# A minibinder on the surface of NrdH-redoxin

The binder covers a patch of NrdH-redoxin from Acidimicrobiia that spans one face of a helix and the loops beside it. The helix presents proline, phenylalanine and valine, followed by arginines, while the loops offer asparagine, more prolines and exposed backbone.

The target sequence: MTQGADDQGWVDQDSATVAVDVYWRPGCPFCSVLFRSLRRAGLPMREVNIWEDPDAAAFVRAHARGNETVPTVDVAGTVLVNPPAKAVLAYAADAGIALGEPEG

The starting minibinder, 90 residues long: SLRRMLMRAAETFAATYREFGMDQEADQMEQQLRDYAGSDEFEEVMGDLVVAHARFFVERNPEFRRSFRRLLGDDAFREFMRFVDNYPPF

All structures and binding effects here are a model's presumably reasonable guesses, with no measurement behind them.

The binder meets the target mainly through its second and third helices. Each mutant is compared with the parent sequence, meaning the best design up to that point. Residues belong to the binder unless identified as the target's.

## The second helix and the target's loops

Could Q32L give the binder a tighter hold on the target? No, the predicted hold is looser. Q32, in the second helix, rests against target F30 and hydrogen-bonds to the backbone of target N82. Leucine cannot make that bond, and meets target P29, F30 and V33 with the binder in a different pose. The polar link may help position the starting design.

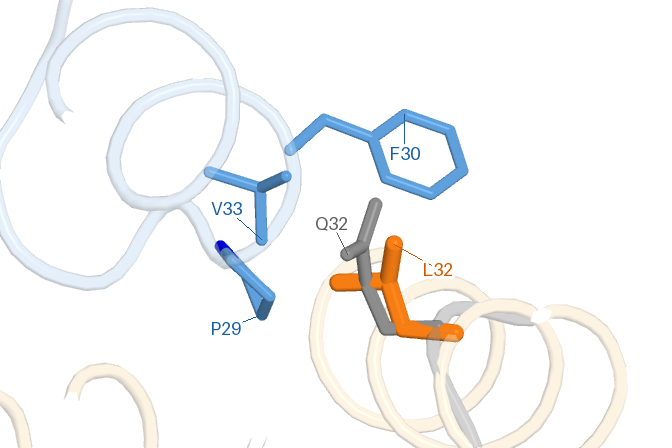
Q32L near target P29, F30 and V33, with the old binder laid onto the new pose, the old side chain gray, the new one orange and target residues blue. Dashes in these pictures mark polar contacts in a single prediction; only those that persist from model to model count as bonds in the text.

Is the Q28H mutant a stronger binder than the parent sequence? No, it is predicted to be far weaker. Q28 fits among target F30, T69 and N82, hydrogen-bonding to N82 and the backbone of target V70. With histidine, no reliable binding arrangement emerges. A rigid ring probably cannot reproduce the geometry of glutamine's flexible amide.

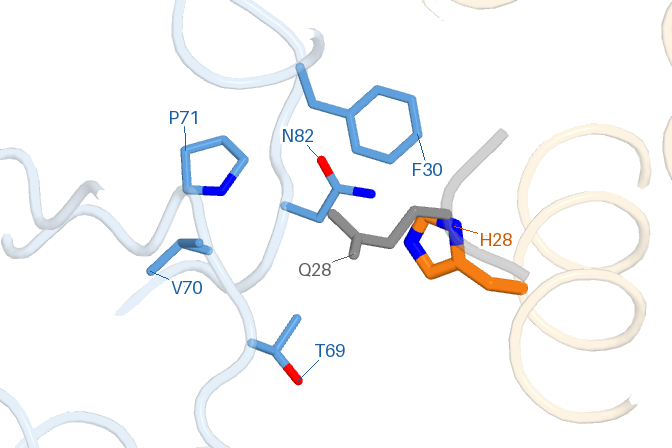
Q28H among target F30, T69, V70 and N82.

Does the combination of Q24E, E25L, Y36W and F57Y disrupt or promote association with the target? Modelled association is badly disrupted. In the second helix, position 24 moves from target T69 to N67, and L25 keeps contact with target F30 but loses the salt bridge to target R25. W36 lies against target P84 and K86, without tyrosine's hydrogen bond to the backbone of target A85. In the third helix, Y57 still meets target P29. The lost polar links may matter, but no replacement can be singled out.

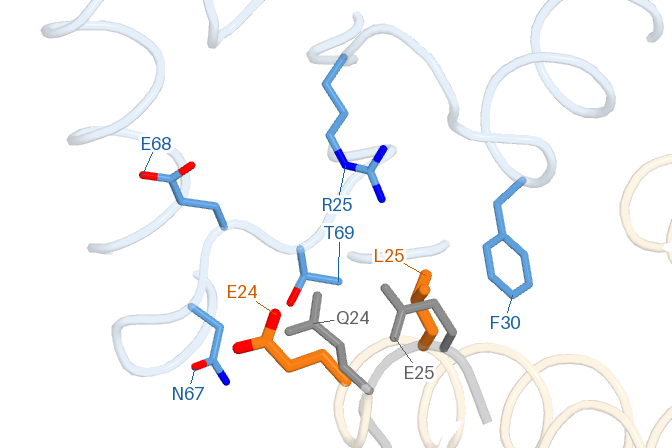
Q24E and E25L near target R25, F30, N67 and T69.

## The third helix and the target's helical face

Where does the V45F mutant stand relative to the parent sequence? It is ahead in predicted binding, and V45F is carried forward. Valine in the third helix only grazes target V33 and S37, whereas phenylalanine settles against V33. The larger nonpolar side chain seems to bridge a gap.

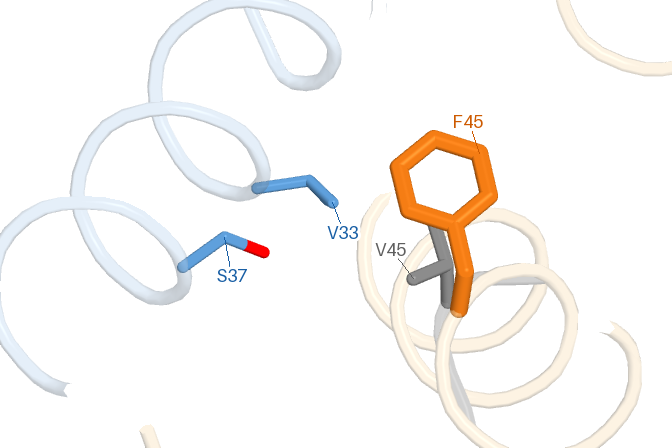
V45F beside target V33 and S37.

Will L49K let the binder engage the target more strongly? No, far less strongly, according to the prediction. L49 sits against target F30 and V33, and the lysine mutant cannot be placed on the target with confidence. Burying a charge against these nonpolar side chains is probably costly.

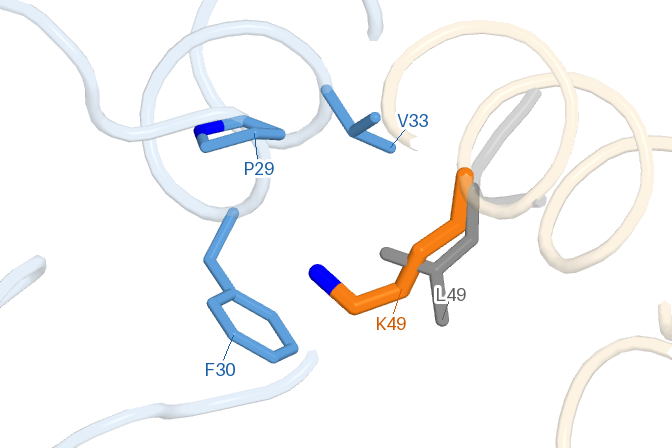
L49K near target P29, F30 and V33, with the mutant laid onto the earlier design's pose.

## Around target F30 and N82

Would you expect E25Y, D35E, Y36A and D48N together to help the binder engage the target? No, they are predicted to hinder it greatly. Y25 keeps contact with target F30, adds target R25 and P29, and hydrogen-bonds to R25 and the backbone of target G27. However, E35 and A36 give up close contact with target P84, and A36 loses the bond to the backbone of target A85. N48, in the third helix, loses the salt bridge to target R36 and only brushes target V33. Together, the losses appear to outweigh the gains.

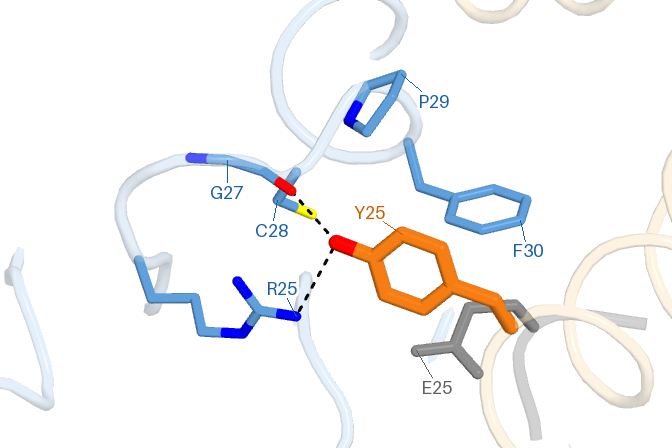
E25Y beside target R25, G27, P29 and F30.

Could Q31N tighten the binder's hold? No, the computed hold is much looser. Q31, in the second helix, lies against target N82 and hydrogen-bonds to its side chain and backbone. Asparagine makes no lasting contact, and Q28 and Q32 also lose bonds to that target residue. The same amide on a chain one carbon shorter apparently falls out of reach.

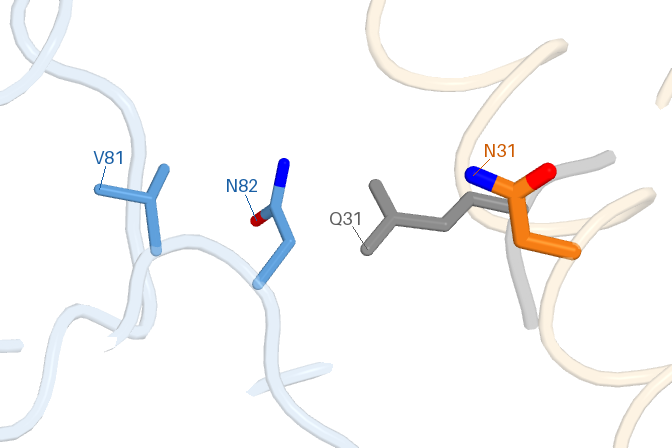
Q31N near target V81 and N82.

Is the Q32I mutant a stronger binder than the parent sequence? No, it is modelled as far weaker. Glutamine touches target F30 and hydrogen-bonds to target N82, while the isoleucine mutant finds no convincing placement. Isoleucine lacks the amide, and its branching close to the backbone may also fit poorly here.

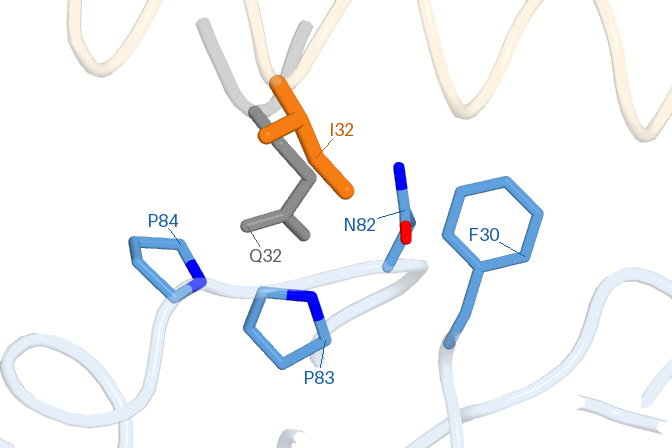
Q32I among target F30, N82, P83 and P84.

Does combining Q31R, F45I, F57H and F90L disrupt or promote association? Predicted association is disrupted. R31 loses glutamine's hydrogen bonds to target N82, I45 only skims target V33, and H57 no longer holds target P29, although A52 now reaches it. L90, at the binder's end, keeps contact with target R36. As with Q31N, Q28 and Q32 lose bonds too, which suggests a role for position 31 without isolating it.

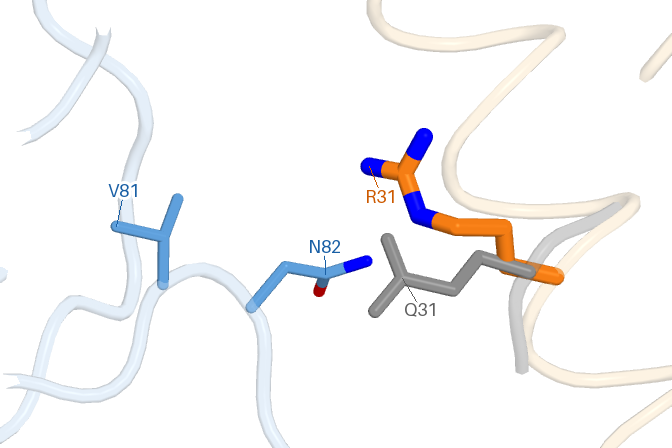
Q31R near target V81 and N82.

Where does a mutant with E25I, Q28R, L49I and F57Q stand against the parent sequence? It falls far behind in predicted binding. In the parent sequence, E25, Q28 and L49 all touch target F30, and F57 touches target P29. The mutant has no dependable bound structure, so its contacts cannot show which replacement matters most.

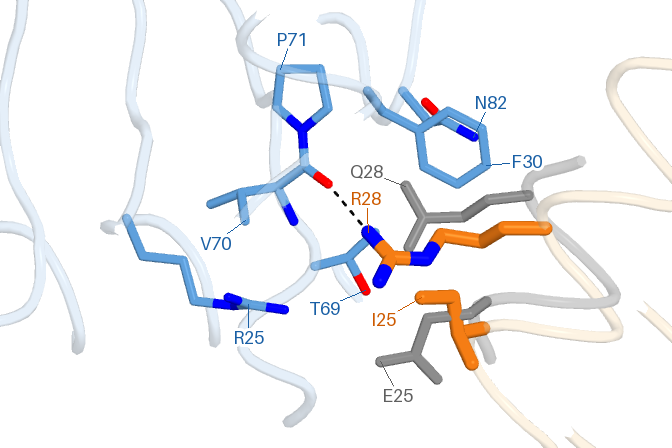
Q28R and E25I near target R25, F30, T69, V70 and N82.

Will D35L, F45V, H53N and E59L let the binder engage more strongly? No, modelled engagement is weaker. L35 still meets target P84, and position 59 stays off the target. In the third helix, V45 scarcely reaches target V33, and N53 keeps target P29 but loses F30. Smaller side chains may cover this face less well, though Q24 and Q28 also lose contacts.

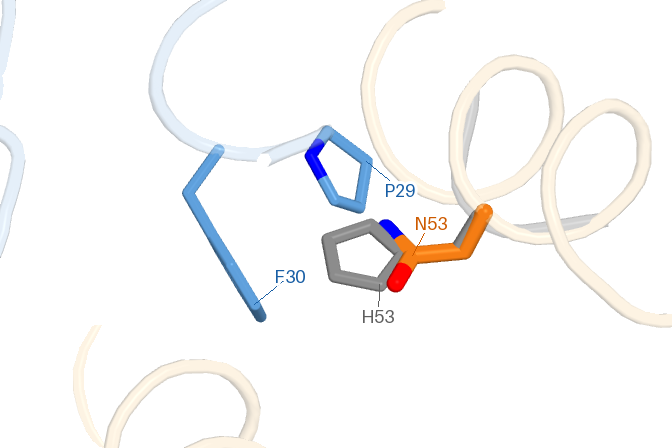
H53N beside target P29 and F30.

Would you expect L49A to help the binder engage the target? No, it is expected to hinder engagement severely. Alanine loses leucine's contact with target F30 and hardly reaches target V33, while Q31 and Q32 lose contacts with target N82. Taken with L49K, this suggests that the position needs both bulk and nonpolar character.

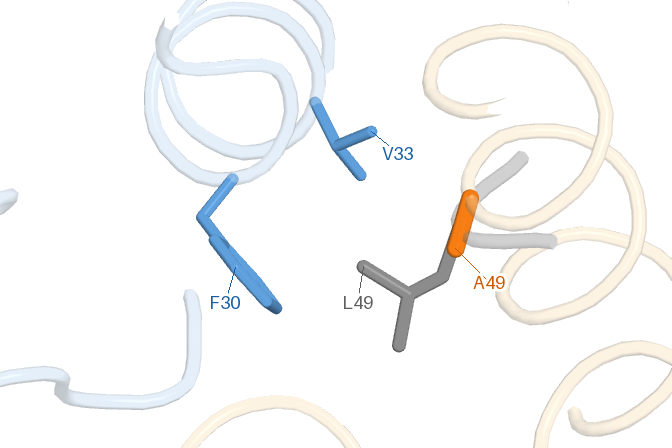
L49A beside target F30 and V33.

## The rim and the outer surface

Could E25D give the binder a tighter hold? No, the predicted hold stays similar, and E25 is retained. Glutamate rests against target F30 in the parent sequence, whereas the shorter aspartate only brushes target R25 and F30. That packing seems to contribute little, at least while the negative charge is kept.

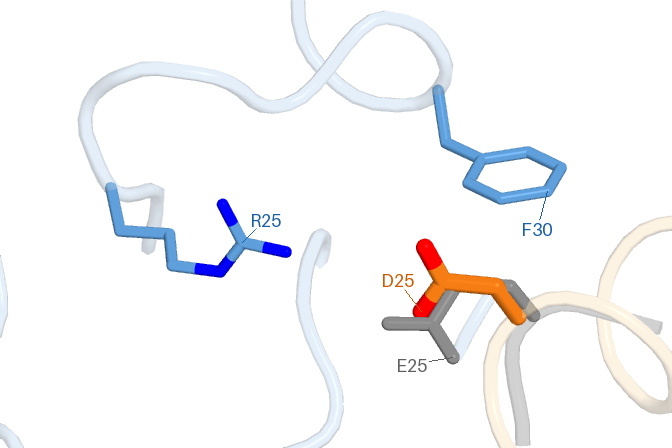
E25D near target R25 and F30.

Is the D35Y mutant a stronger binder than the parent sequence? Yes, it is predicted to be stronger, and D35Y is carried forward with V45F. Aspartate in the second helix touches target P84, while tyrosine spans target P83 and P84. Aromatic rings often pack well against proline, which may explain the gain even though Q31 loses its bond to the backbone of target N82.

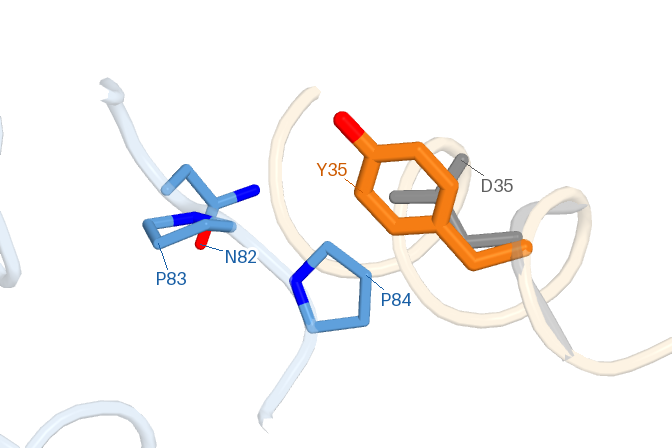
D35Y beside target N82, P83 and P84.

Does D75R disrupt or promote association? Computed association is essentially unaffected, and the replacement is not kept. Position 75 lies in the fifth helix, where neither side chain makes lasting contact with the target, so the charge reversal is probably too remote to matter.

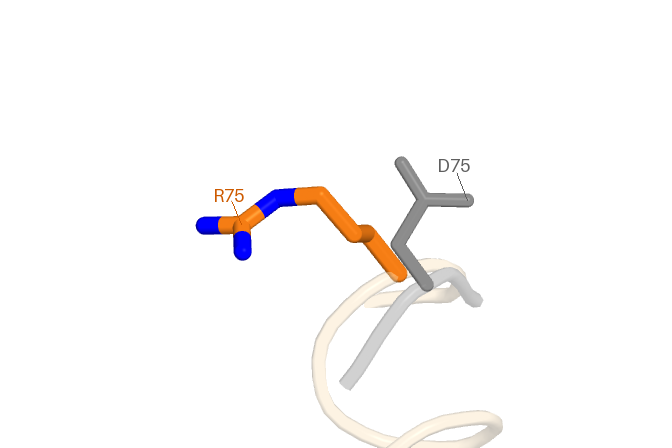
D75R, with no target residue close enough to be drawn.

Where does the E41K mutant stand relative to the parent sequence? It is behind in modelled binding. E41, in the loop between the second and third helices, forms a salt bridge with target K86, whereas lysine has no stable partner. Y35 gains a hydrogen bond to the backbone of target N82, but this apparently does not repay the lost charge pairing.

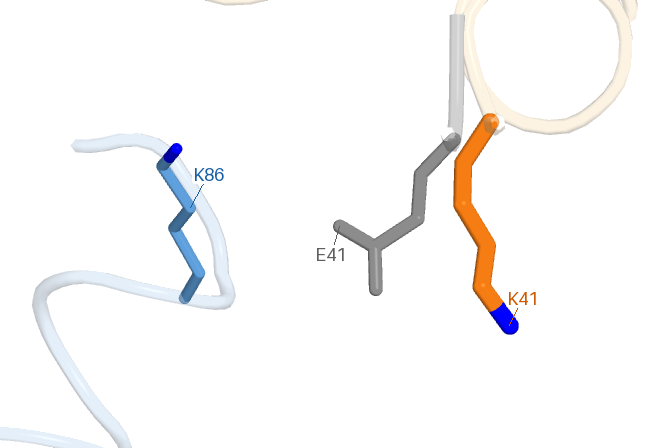
E41K near target K86.

## Around the target's prolines

Will Y35N let the binder engage the target more strongly? No, it is predicted to engage less strongly. Asparagine keeps target P84 but loses P83, and Q32 loses its bond to the backbone of target N82. F45 regains contact with target V33, which is not steady in the parent sequence. Like aspartate, asparagine may be too small to cover the prolines.

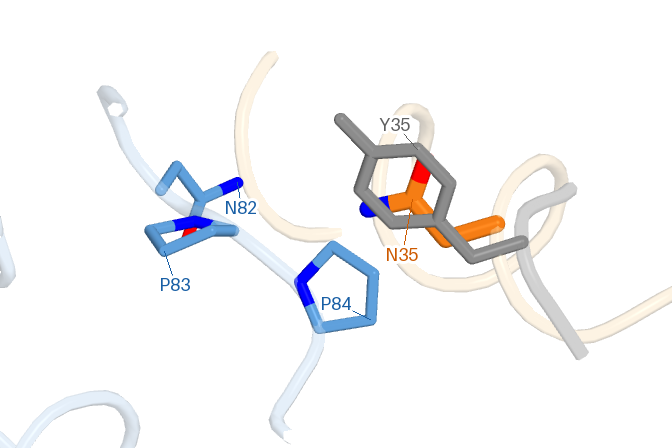
Y35N beside target N82, P83 and P84.

Would you expect Q32L, F57Y, E59L and P89D together to help the binder engage the target? Yes, they are predicted to help, and all four enter the parent sequence. L32 gives up hydrogen bonds to target N82 and nestles against target F30 and P84, while Y35 loses target P83. Y57 still meets target P29, L59 stays off the target, and D89, near the binder's end, grazes target R36 as proline does.

Q32L alone lowers predicted binding in the starting design, where it adopts another pose. Here it has three companions and a parent sequence carrying F45 and Y35. Leucine's fit may depend on that setting, but the contacts do not establish which replacement brings the gain.

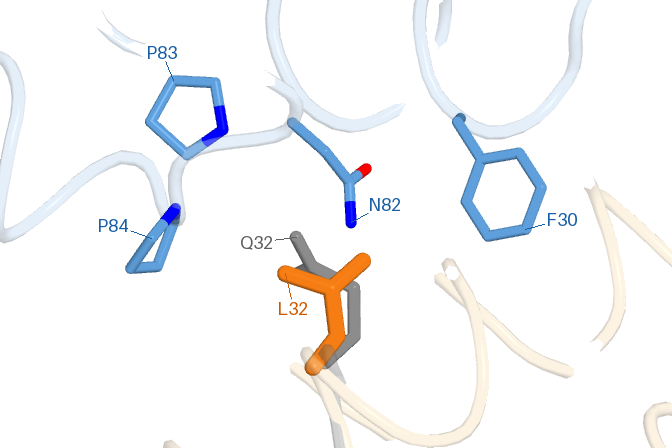
Q32L among target F30, N82, P83 and P84.

Could F56Y give the binder a tighter hold? No, the modelled hold is about the same, and F56 stays. Either ring, projecting from the third helix, lies against target G27 and P29. The added hydroxyl seems to find no partner on the target.

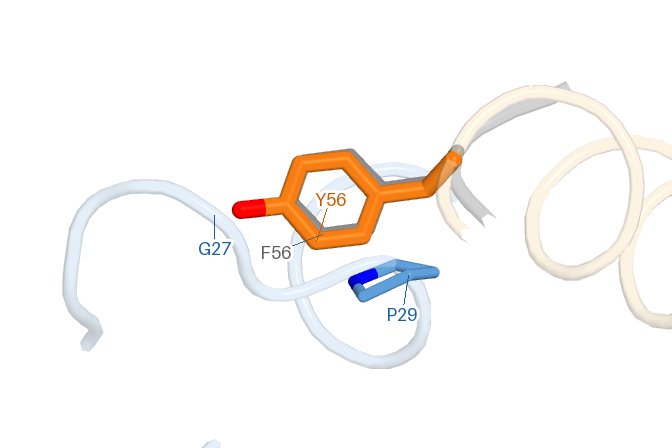
F56Y beside target G27 and P29.

## The whole interface

The best design carries Q32L, D35Y, V45F, F57Y, E59L and P89D. It is predicted to bind far better than the starting design, and its interface is modelled with confidence.

Its sequence: SLRRMLMRAAETFAATYREFGMDQEADQMEQLLRYYAGSDEFEEFMGDLVVAHARFYVLRNPEFRRSFRRLLGDDAFREFMRFVDNYPDF

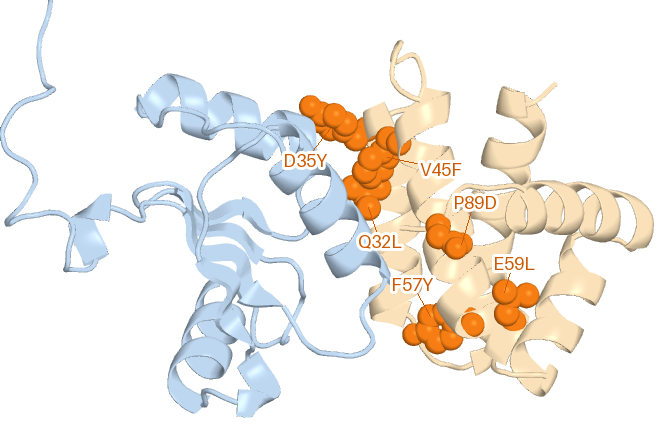
The final complex, with the target pale blue, the binder pale orange and the side chains that differ from the start shown as orange spheres.

What does this target want from a binder? The predictions favor a nonpolar center beside well-placed amides: leucine at 49 against target F30 and V33, and glutamines at 28 and 31 reaching target N82. They also favor aromatic rings at 35, by the target's proline pair, and at 45, near target V33. H53, F56 and Y57 cover target P29, with either phenylalanine or tyrosine serving at 56. Position 32 appears to depend on its setting, with glutamine preferred at the start and leucine accepted in the final combination.

At the rim, the predictions favor glutamate over lysine at 41, opposite target K86. The best design also keeps E44 and D48 against the target's arginines, though neither is tested alone. They argue against a charged or very small side chain at 49, histidine at 28, a shortened amide at 31 and isoleucine at 32.